Side-chain replacements in a minibinder against a response regulatory domain-containing protein

The target is a response regulatory domain-containing protein from Actinomycetota.

Target sequence: MTGQAKKILVFSHKAAVRDSIINAVGRRPATDLGKVTYVEADNVADVIAEMDSGEIDLGIFDGEAQPTGGMGLTRQLKHELDDCPPIVVAVRRRDDQWLATWSQAEAVLVHPLDPLTAAETVADVLRNTGVAVPGGLGR

Starting binder sequence: NNNSEDEVSEAVVEELIKLIKEYLRAAASGESEEIVQEKLDKARDEFVKNAKNLKQGTKYAKKIFKKLMGKLTEKEGYILLDLLVYLLSPVDEQ

The predicted pose of the binder on its target:
């Protein structure tokens, strides 16, 4: 069956940040999920094209990407796309979670990424496509 | 500072809002890179000067956002989110 593996788009202008996210989340974020595959993007145009393609199941955006950060891009996509995939935003500071709420991201990852927490967060979003984290993330 | 992490100056908030709105307008309207960078530097310098730690910086950022909410174009809103992340970085590093 085509499309059984979930596709995760990872966005940052920095390859090291994309690698950190991919390594922390892994290819099987939970035992009850199948394998996931990754698509990487380092610029806004590629992110928009991929998120609008119908082929991406979840985006993970670096909240500190440049020149356009993942926070603003998340809000733009949620506003402009009819059926925007769920988006997780990665931040350096726990205290920036409130910004992720305003971006309409489904969840937040906080650097340095703990593999257990990162995998659980992504798995929860993939299972339910809704908000799984209490206390901040909404639609 | 004396554990007054919750103290924010309303006068500082208003000055920061002024500088931030100048940046948002320049960035959203596609002004030259030099003009946009000049306004960004002014906003950053004023923010770092007045936010002595991350907790106070976060309170400034939240108050600025609350006062601007609903008063910005959509594009200015996207830029504001990214700006606030950027402004908090130097405060955290010092």
């Amino acid at each position: 069956m085509t499309g059984q593996a979930k596709k995760i788009l990872v966005f940052s202008h920095k390859a090291a940040v994309r690698d950190s996210i991919i390594n922390a989340v892994g290819r099987r974020p939970a035992t009850d999920l199948g394998k996931v595959t990754y698509v990487e993007a380092d610029n806004v145009a590629d992110v928009i094209a991929e998120m609008d393609s119908g082929e991406i199941d979840l985006g993970i955006f670096d909240g500190e990407a440049q020149p356009t950060g993942g926070m603003g891009l998340t809000r733009q996509l949620k506003h402009e796309l009819d059926d925007c995939p769920p988006i997780v935003v990665a931040v350096r500071r726990r205290d920036d979670q409130w910004l992720a709420t305003w971006s309409q991201a489904e969840a937040v990852l906080v650097h340095p990424l703990d593999p257990l927490t990162a995998a659980e967060t992504v798995a929860d979003v993939l299972r339910n496509t809704g908000v799984a984290v209490p206390g901040g993330l909404g639609r | 500072n004396n554990n007054s992490e919750d103290e924010v100056s309303e006068a500082v908030v208003e000055e920061l809002i002024k500088l931030i709105k100048e940046y948002l307008r320049a960035a959203a309207s596609g002004e030259s890179e030099e003009i946009v960078q000049e306004k960004l530097d002014k906003a950053r310098d004023e923010f770092v000067k007045n936010a002595k730690n991350l907790k106070q910086g976060t309170k400034y950022a939240k108050k600025i956002f609350k006062k601007l909410m609903g008063k910005l174009t959509e594009k200015e809103g996207y830029i504001l989110l990214d700006l606030l992340v950027y402004l908090l970085s130097p405060v955290d590093e010092q």

All structures and binding effects described here are predicted by computation, and none has been measured in a laboratory.

Round 1 makes two replacements in the starting binder, L54→E and L88→W. Computed binding goes down. Binder L54 rests against target R93, whereas the glutamate lies against target D95, where the two negative charges probably repel. At position 88, leucine only grazes target R93 and D96, while tryptophan gains fuller contact and a backbone hydrogen bond with R93. That gain does not rescue the pair, and the starting design remains the current lead.

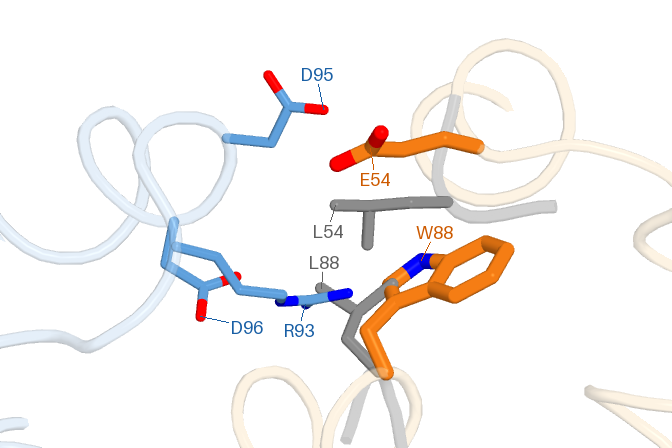
L54→E and L88→W near target R93, D95 and D96, with old side chains in gray, new ones in orange and target residues in blue. In every panel, a dashed line is a polar contact in that particular model; the text goes by what most predictions agree on, which may be fewer bonds.

Round 2 tries D82→H with V85→Q, and the modelled interaction gets much weaker. In the current lead, D82 on helix 4 hydrogen-bonds to the backbone of target G69 and G72. Binder V85 sits against target E64 and M71 and makes a backbone hydrogen bond to target R93. The variant cannot be placed reliably, so it is only an inference that larger side chains crowd this close approach.

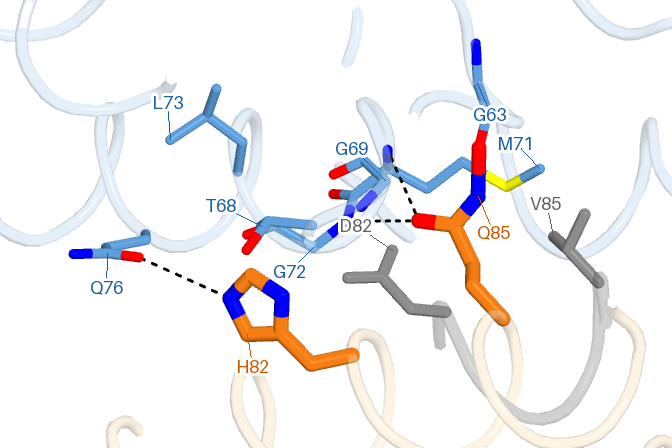
V85→Q and D82→H, with target residues including G69, M71 and G72.

In round 3, the combination of D82→N and L84→Q is predicted to be very harmful. Asparagine keeps roughly the shape of the aspartate facing target G69 and G72 but drops its charge. Glutamine puts a polar group where binder L84 makes a hydrophobic contact with target L99. No dependable complex emerges, and this round cannot separate the two effects.

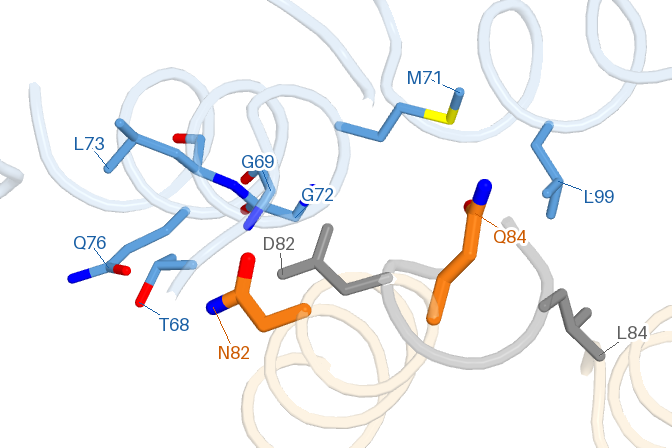
D82→N and L84→Q, with target residues including G69, G72 and L99.

Round 4 pairs F65→Y with V85→R. Computed binding drops sharply. Binder F65, on helix 3, lies against target W98 and W102, and tyrosine adds a hydroxyl to that ring. Arginine brings a long, charged chain to the spot where the compact V85 meets target E64 and M71. Either could disturb the fit, but the variant's position is too uncertain to show how.

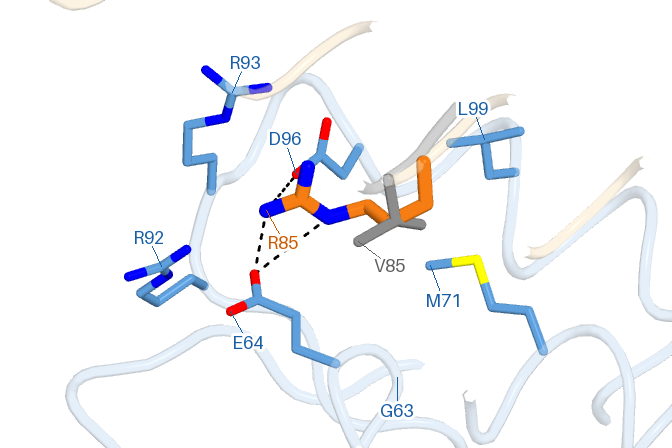
V85→R, with target residues including E64, M71 and R93.

With A61→I and D92→T in round 5, the modelled interaction becomes far weaker. Binder A61 touches target W98, and binder D92 touches target R93. Isoleucine may be too bulky beside the tryptophan, and threonine removes a negative charge near the arginine. Without a trustworthy bound structure, both explanations stay tentative.

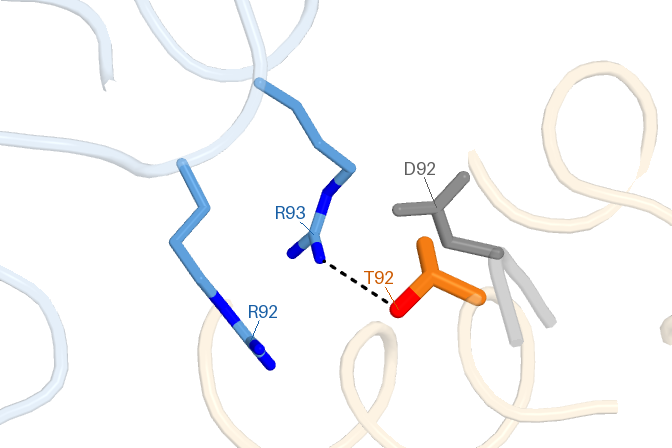
Binder D92→T beside target R92 and R93.

Round 6 introduces Y78→R and D92→Q, which together are predicted to be harmful. Binder Y78 lies across target G72, R75 and Q76. Arginine keeps the latter two contacts and adds a salt bridge to target E80, while glutamine at 92 lets go of target R93. Binder V85 and S89 also lose their hydrogen bonds to R93, and binder L81 loses touch with G72. The new salt bridge apparently cannot make up for these losses.

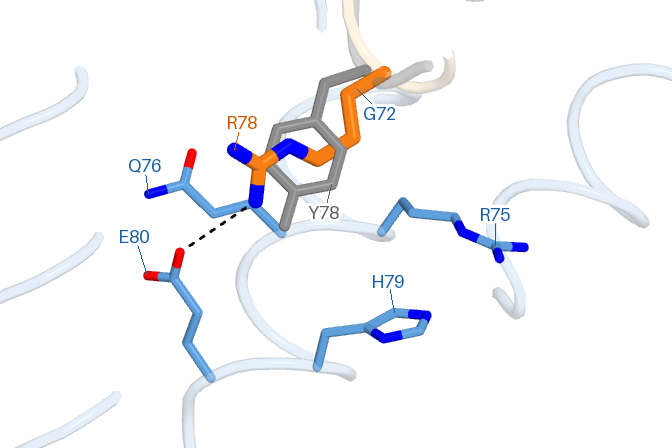
Y78→R among target G72, R75, Q76, H79 and E80.

Round 7 tests L88→Y and E93→Q in the binder, and computed binding falls. Tyrosine leans on target R93 more fully than leucine does, but the backbone hydrogen bond from binder V85 to that arginine disappears. Binder position 93 has no lasting target contact before or after. Both aromatic replacements at 88 have now added contact without a predicted benefit, although neither comes alone.

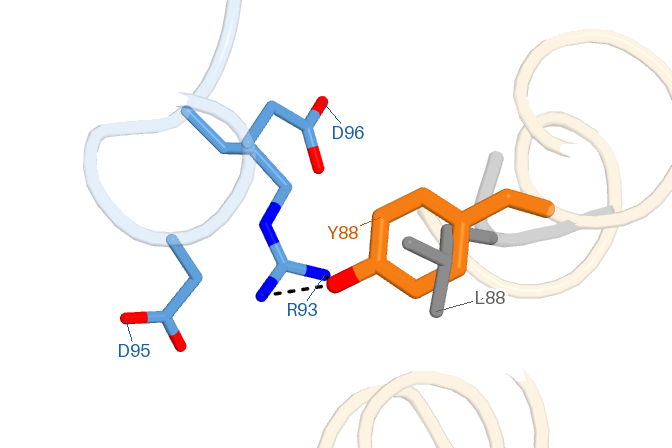
L88→Y near target R93, D95 and D96.

The replacements in round 8 are T58→N and Y78→S. The modelled interaction gets weaker. Binder T58 only brushes target D95 and W98, while asparagine hydrogen-bonds to W98. Serine at 78 bonds to the backbone of target G72 but gives up the ring's contacts with target R75 and Q76. Binder V85 and S89 again lose their bonds to target R93, and the new bonds seem a poor exchange.

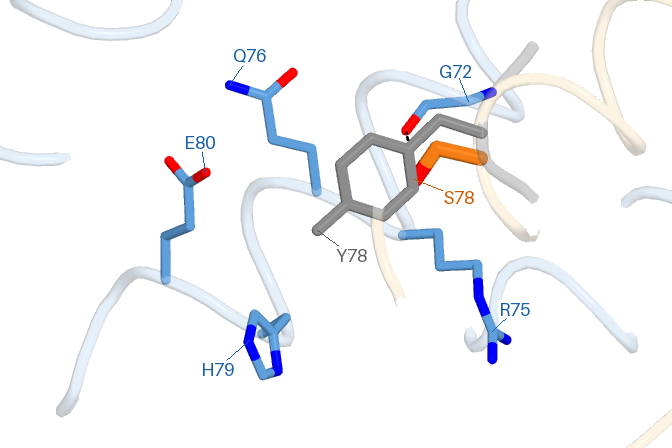
Y78→S, with target residues including G72, R75 and Q76.

Round 9 combines K62→F and D82→F, and computed binding goes down steeply. In the current lead, K62 lies along target W98. Phenylalanine at 82 has no side-chain group that could bond to the backbone of target G69 and G72, which is a plausible cause. The variant has no reliable placement, leaving the effect at 62 unknown.

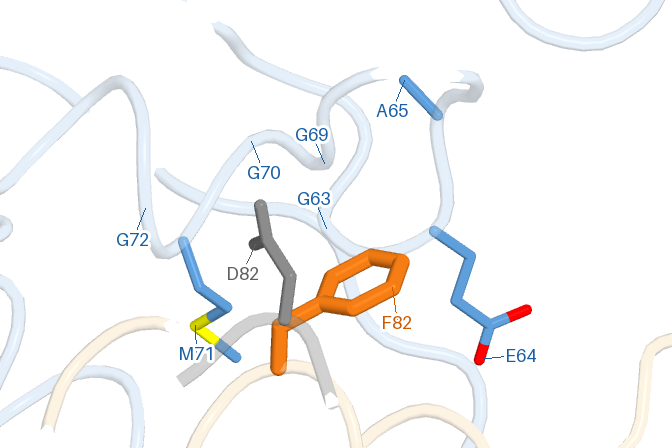
D82→F laid onto the earlier design's pose, with target residues including G69, M71 and G72.

Round 10 changes the same positions with K62→Y and D82→S. This pair is predicted to be strongly harmful, and it yields no convincing bound arrangement. Serine can form hydrogen bonds but may be too short to span target G69 and G72. Tyrosine may also fit against target W98 less easily than the flexible lysine does.

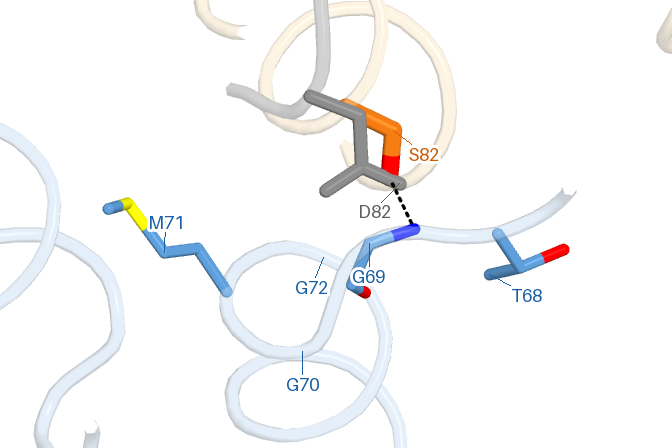
D82→S beside the target stretch from T68 to G72.

In round 11, L54→F and E74→S weaken the modelled interaction. Phenylalanine keeps the leucine's contact with target R93 and also reaches target D95. Serine retains little of the glutamate's contact with target H79, and binder Y78 now touches and hydrogen-bonds to that histidine. The bonds from binder V85 and S89 to target R93 are lost, which may contribute, but these mixed changes give no clear cause.

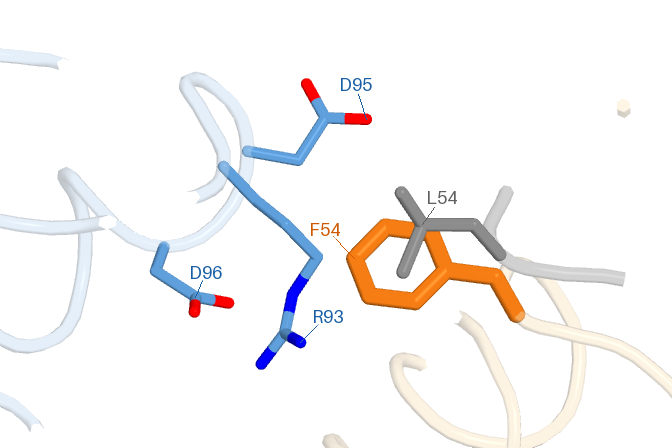
L54→F near target R93, D95 and D96.

Round 12 makes A61→S and K62→Y. Computed binding goes far down. Both original residues touch target W98, and the variant finds no well-defined position on the target. Added polarity at 61 or a rigid ring at 62 could spoil the fit around the tryptophan. Since helix 4 is unchanged, the result suggests that this patch of helix 3 matters in its own right.

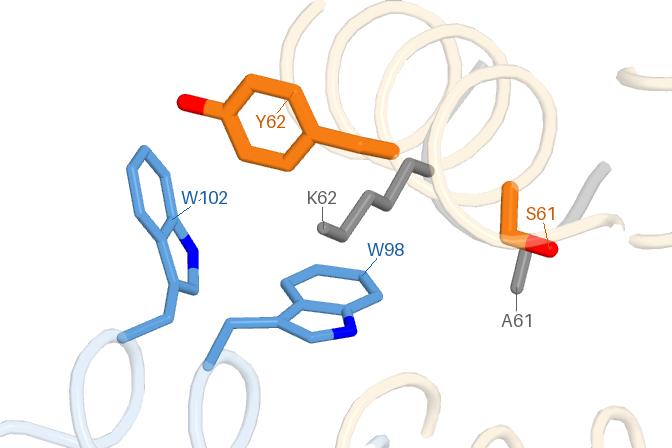
K62→Y and A61→S beside target W98 and W102.

Round 13 brings L81→S together with D82→H, and the modelled interaction is much weaker. Binder L81 nestles among target M71, G72, R75, W102 and S103, a space that serine would probably leave partly empty. Histidine also alters the group that bonds to target G69 and G72. The new contacts cannot be read with confidence, and the starting design is still the current lead.

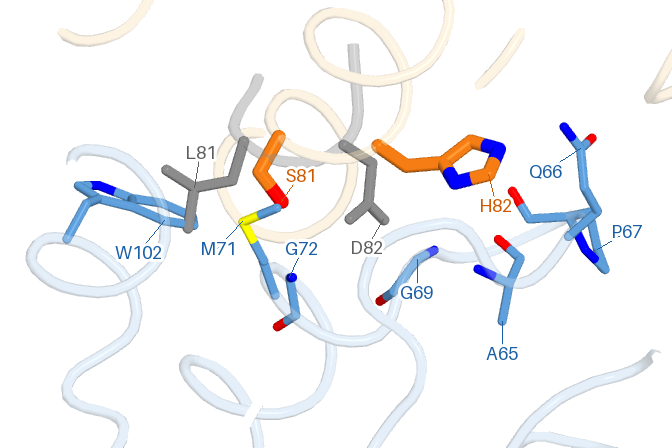
D82→H and L81→S, with target residues including G69, M71, G72 and W102.

Round 14 tries E7→V with F65→I. Computed binding goes up. Binder position 7 is in a loop and makes no stable target contact in either form. Isoleucine at 65 keeps the contacts with target W98 and W102, and binder M69 now reaches target R75, perhaps because the smaller side chain lets helix 3 settle differently. An indirect effect of V7 cannot be excluded. Binder E74 leaves target H79, and binder V85 and S89 lose their bonds to target R93, so those bonds alone do not decide an outcome. Both replacements pass into the current lead.

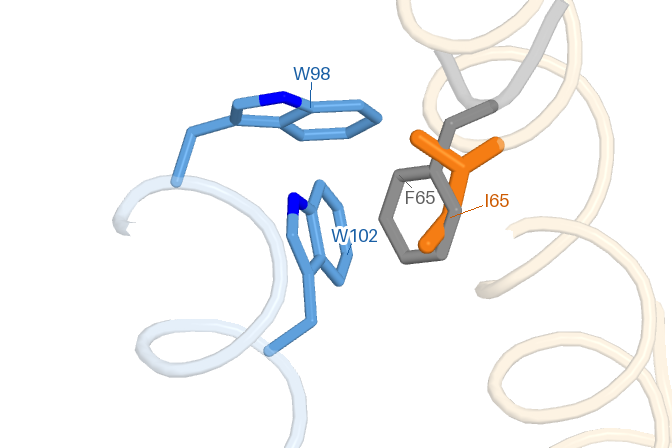
F65→I beside target W98 and W102.

In round 15, A61→V with D82→E is predicted to be very harmful. Each enlarges a closely fitted side chain, one against target W98 and the other against target G69 and G72. No reliable complex is obtained. Glutamate preserves the charge, so any harm at 82 would probably come from its extra length, though the valine could equally be responsible.

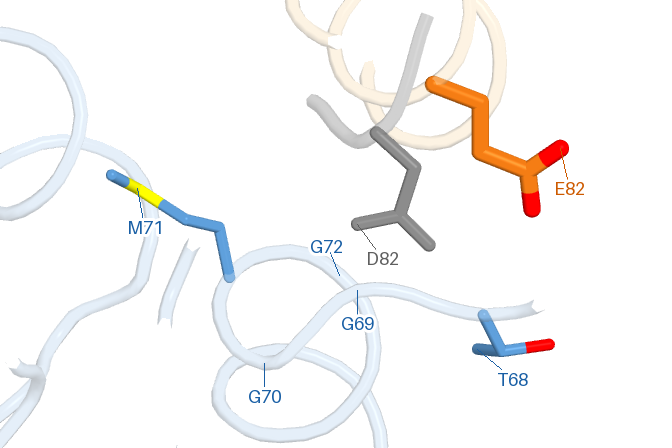
D82→E laid onto the earlier design's pose, beside target T68 to G72.

Round 16 introduces K66→E and P90→A, and the modelled interaction gets much stronger. Binder position 66 only skims target W102 before and after, and position 90 has no persistent target contact. Binder S89 regains its hydrogen bond to target R93, while binder V85 loses contact with target M71. These shifts do not explain so large a gain. Removing a proline may steady the end of helix 4, and glutamate may improve the charge balance, but neither effect is isolated. Both replacements are carried forward.

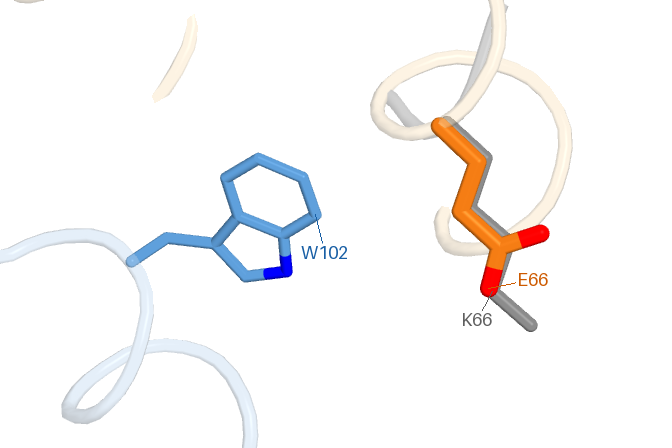
K66→E near target W102.

Round 17 pairs D82→F with D92→E. Computed binding falls a long way. In the current lead, D92 forms a salt bridge with target R93, and glutamate preserves it. Phenylalanine lies against target T68, G72 and L73 but forfeits the hydrogen bonds to the backbone of G69 and G72. That loss is the likeliest cause, since other contacts increase: binder E74 forms a salt bridge with target R75 and touches target H79, and binder Y78 hydrogen-bonds to target E80.

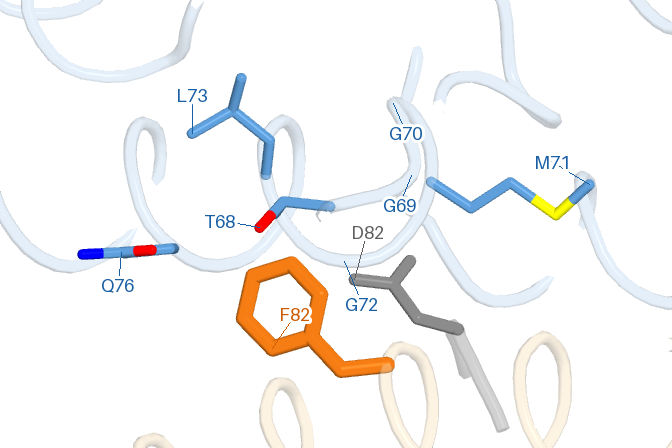
D82→F, with target residues including T68, G69, G72 and L73.

Round 18 makes T58→V and D82→N, a pair predicted to be helpful. Binder T58 by now rests on target W98, and valine keeps that contact with a similarly sized, fully nonpolar side chain that may suit the ring better. Asparagine preserves the bonds to the backbone of target G69 and G72, so they evidently need no negative charge. Binder L54 gains contact with target D95, and binder V85 returns to target M71. The credit cannot be divided, and both replacements join the current lead. In hindsight, L84→Q becomes the stronger suspect in round 3, although the surrounding sequence differs.

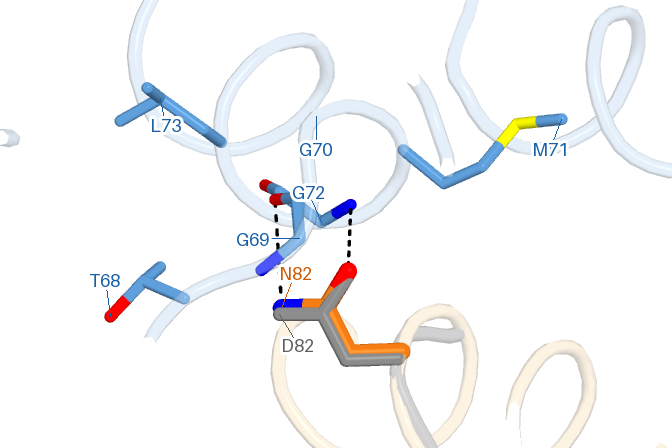
D82→N beside the target stretch from T68 to L73.

With L54→N and I65→Y in round 19, the modelled interaction gets far weaker. Asparagine loses the leucine's hold on target R93 and D95, while tyrosine still touches target W98 and W102. Binder M69 leaves target R75, binder D92 loses its salt bridge to target R93, and the hydrogen bond from binder S89 moves from target R93 to R92. Binder E74 regains target H79. The loosening around R93 and the added bulk at 65 may both contribute, and neither replacement is kept.

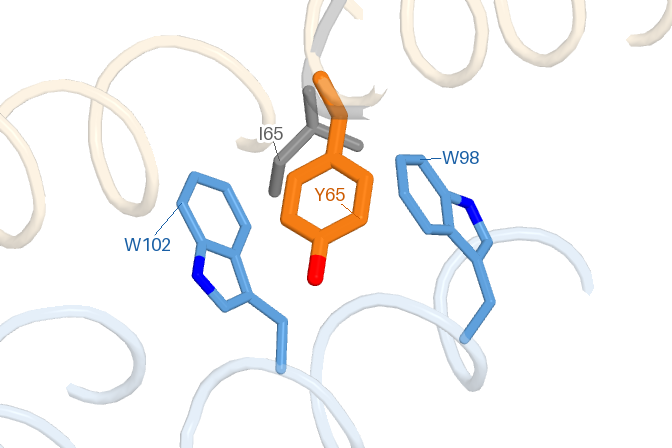
I65→Y beside target W98 and W102.

The best design overall is the one from round 18, with computed binding far above that of the start. It carries E7→V, T58→V, F65→I, K66→E, D82→N and P90→A, and its interface is predicted with confidence.

Final binder sequence: NNNSEDVVSEAVVEELIKLIKEYLRAAASGESEEIVQEKLDKARDEFVKNAKNLKQGVKYAKKIIEKLMGKLTEKEGYILLNLLVYLLSAVDEQ

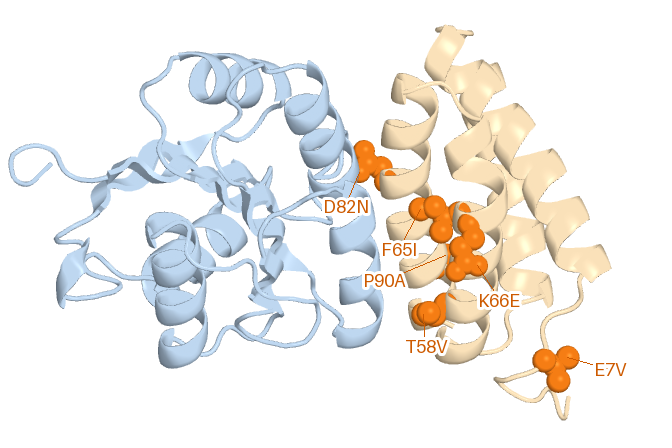
The whole final complex, with the target in pale blue, the binder in pale orange and side chains that differ from the start as orange spheres.

Because every round changes two residues, preferences at single positions are inferences. On binder helix 4, the predictions favor asparagine or aspartate at 82, short side chains that hydrogen-bond to the backbone of target G69 and G72. Around it they favor aliphatic residues: L81 between target M71, R75 and W102, L84 on target L99, and V85 on target E64 and M71. Binder Y78 supplies a broad ring across target R75, Q76 and H79. Near the end of the helix, S89 and an acidic residue at 92 engage target R93, and alanine in place of proline at 90 is favored together with glutamate at 66.

On binder helix 3, the predictions favor covering target W98 and W102 with nonaromatic side chains: V58, a small A61, the flexible chain of K62, I65 and M69. Leucine is preferred at 54, beside target R93 and D95. They argue against an acidic or small polar residue at 54, larger residues at 61, aromatic rings at 62 or 88, tyrosine at 65, loss of the ring at 78, polar residues at 81, 84 or 85, and any side chain at 82 that gives up the hydrogen bonds to the target backbone.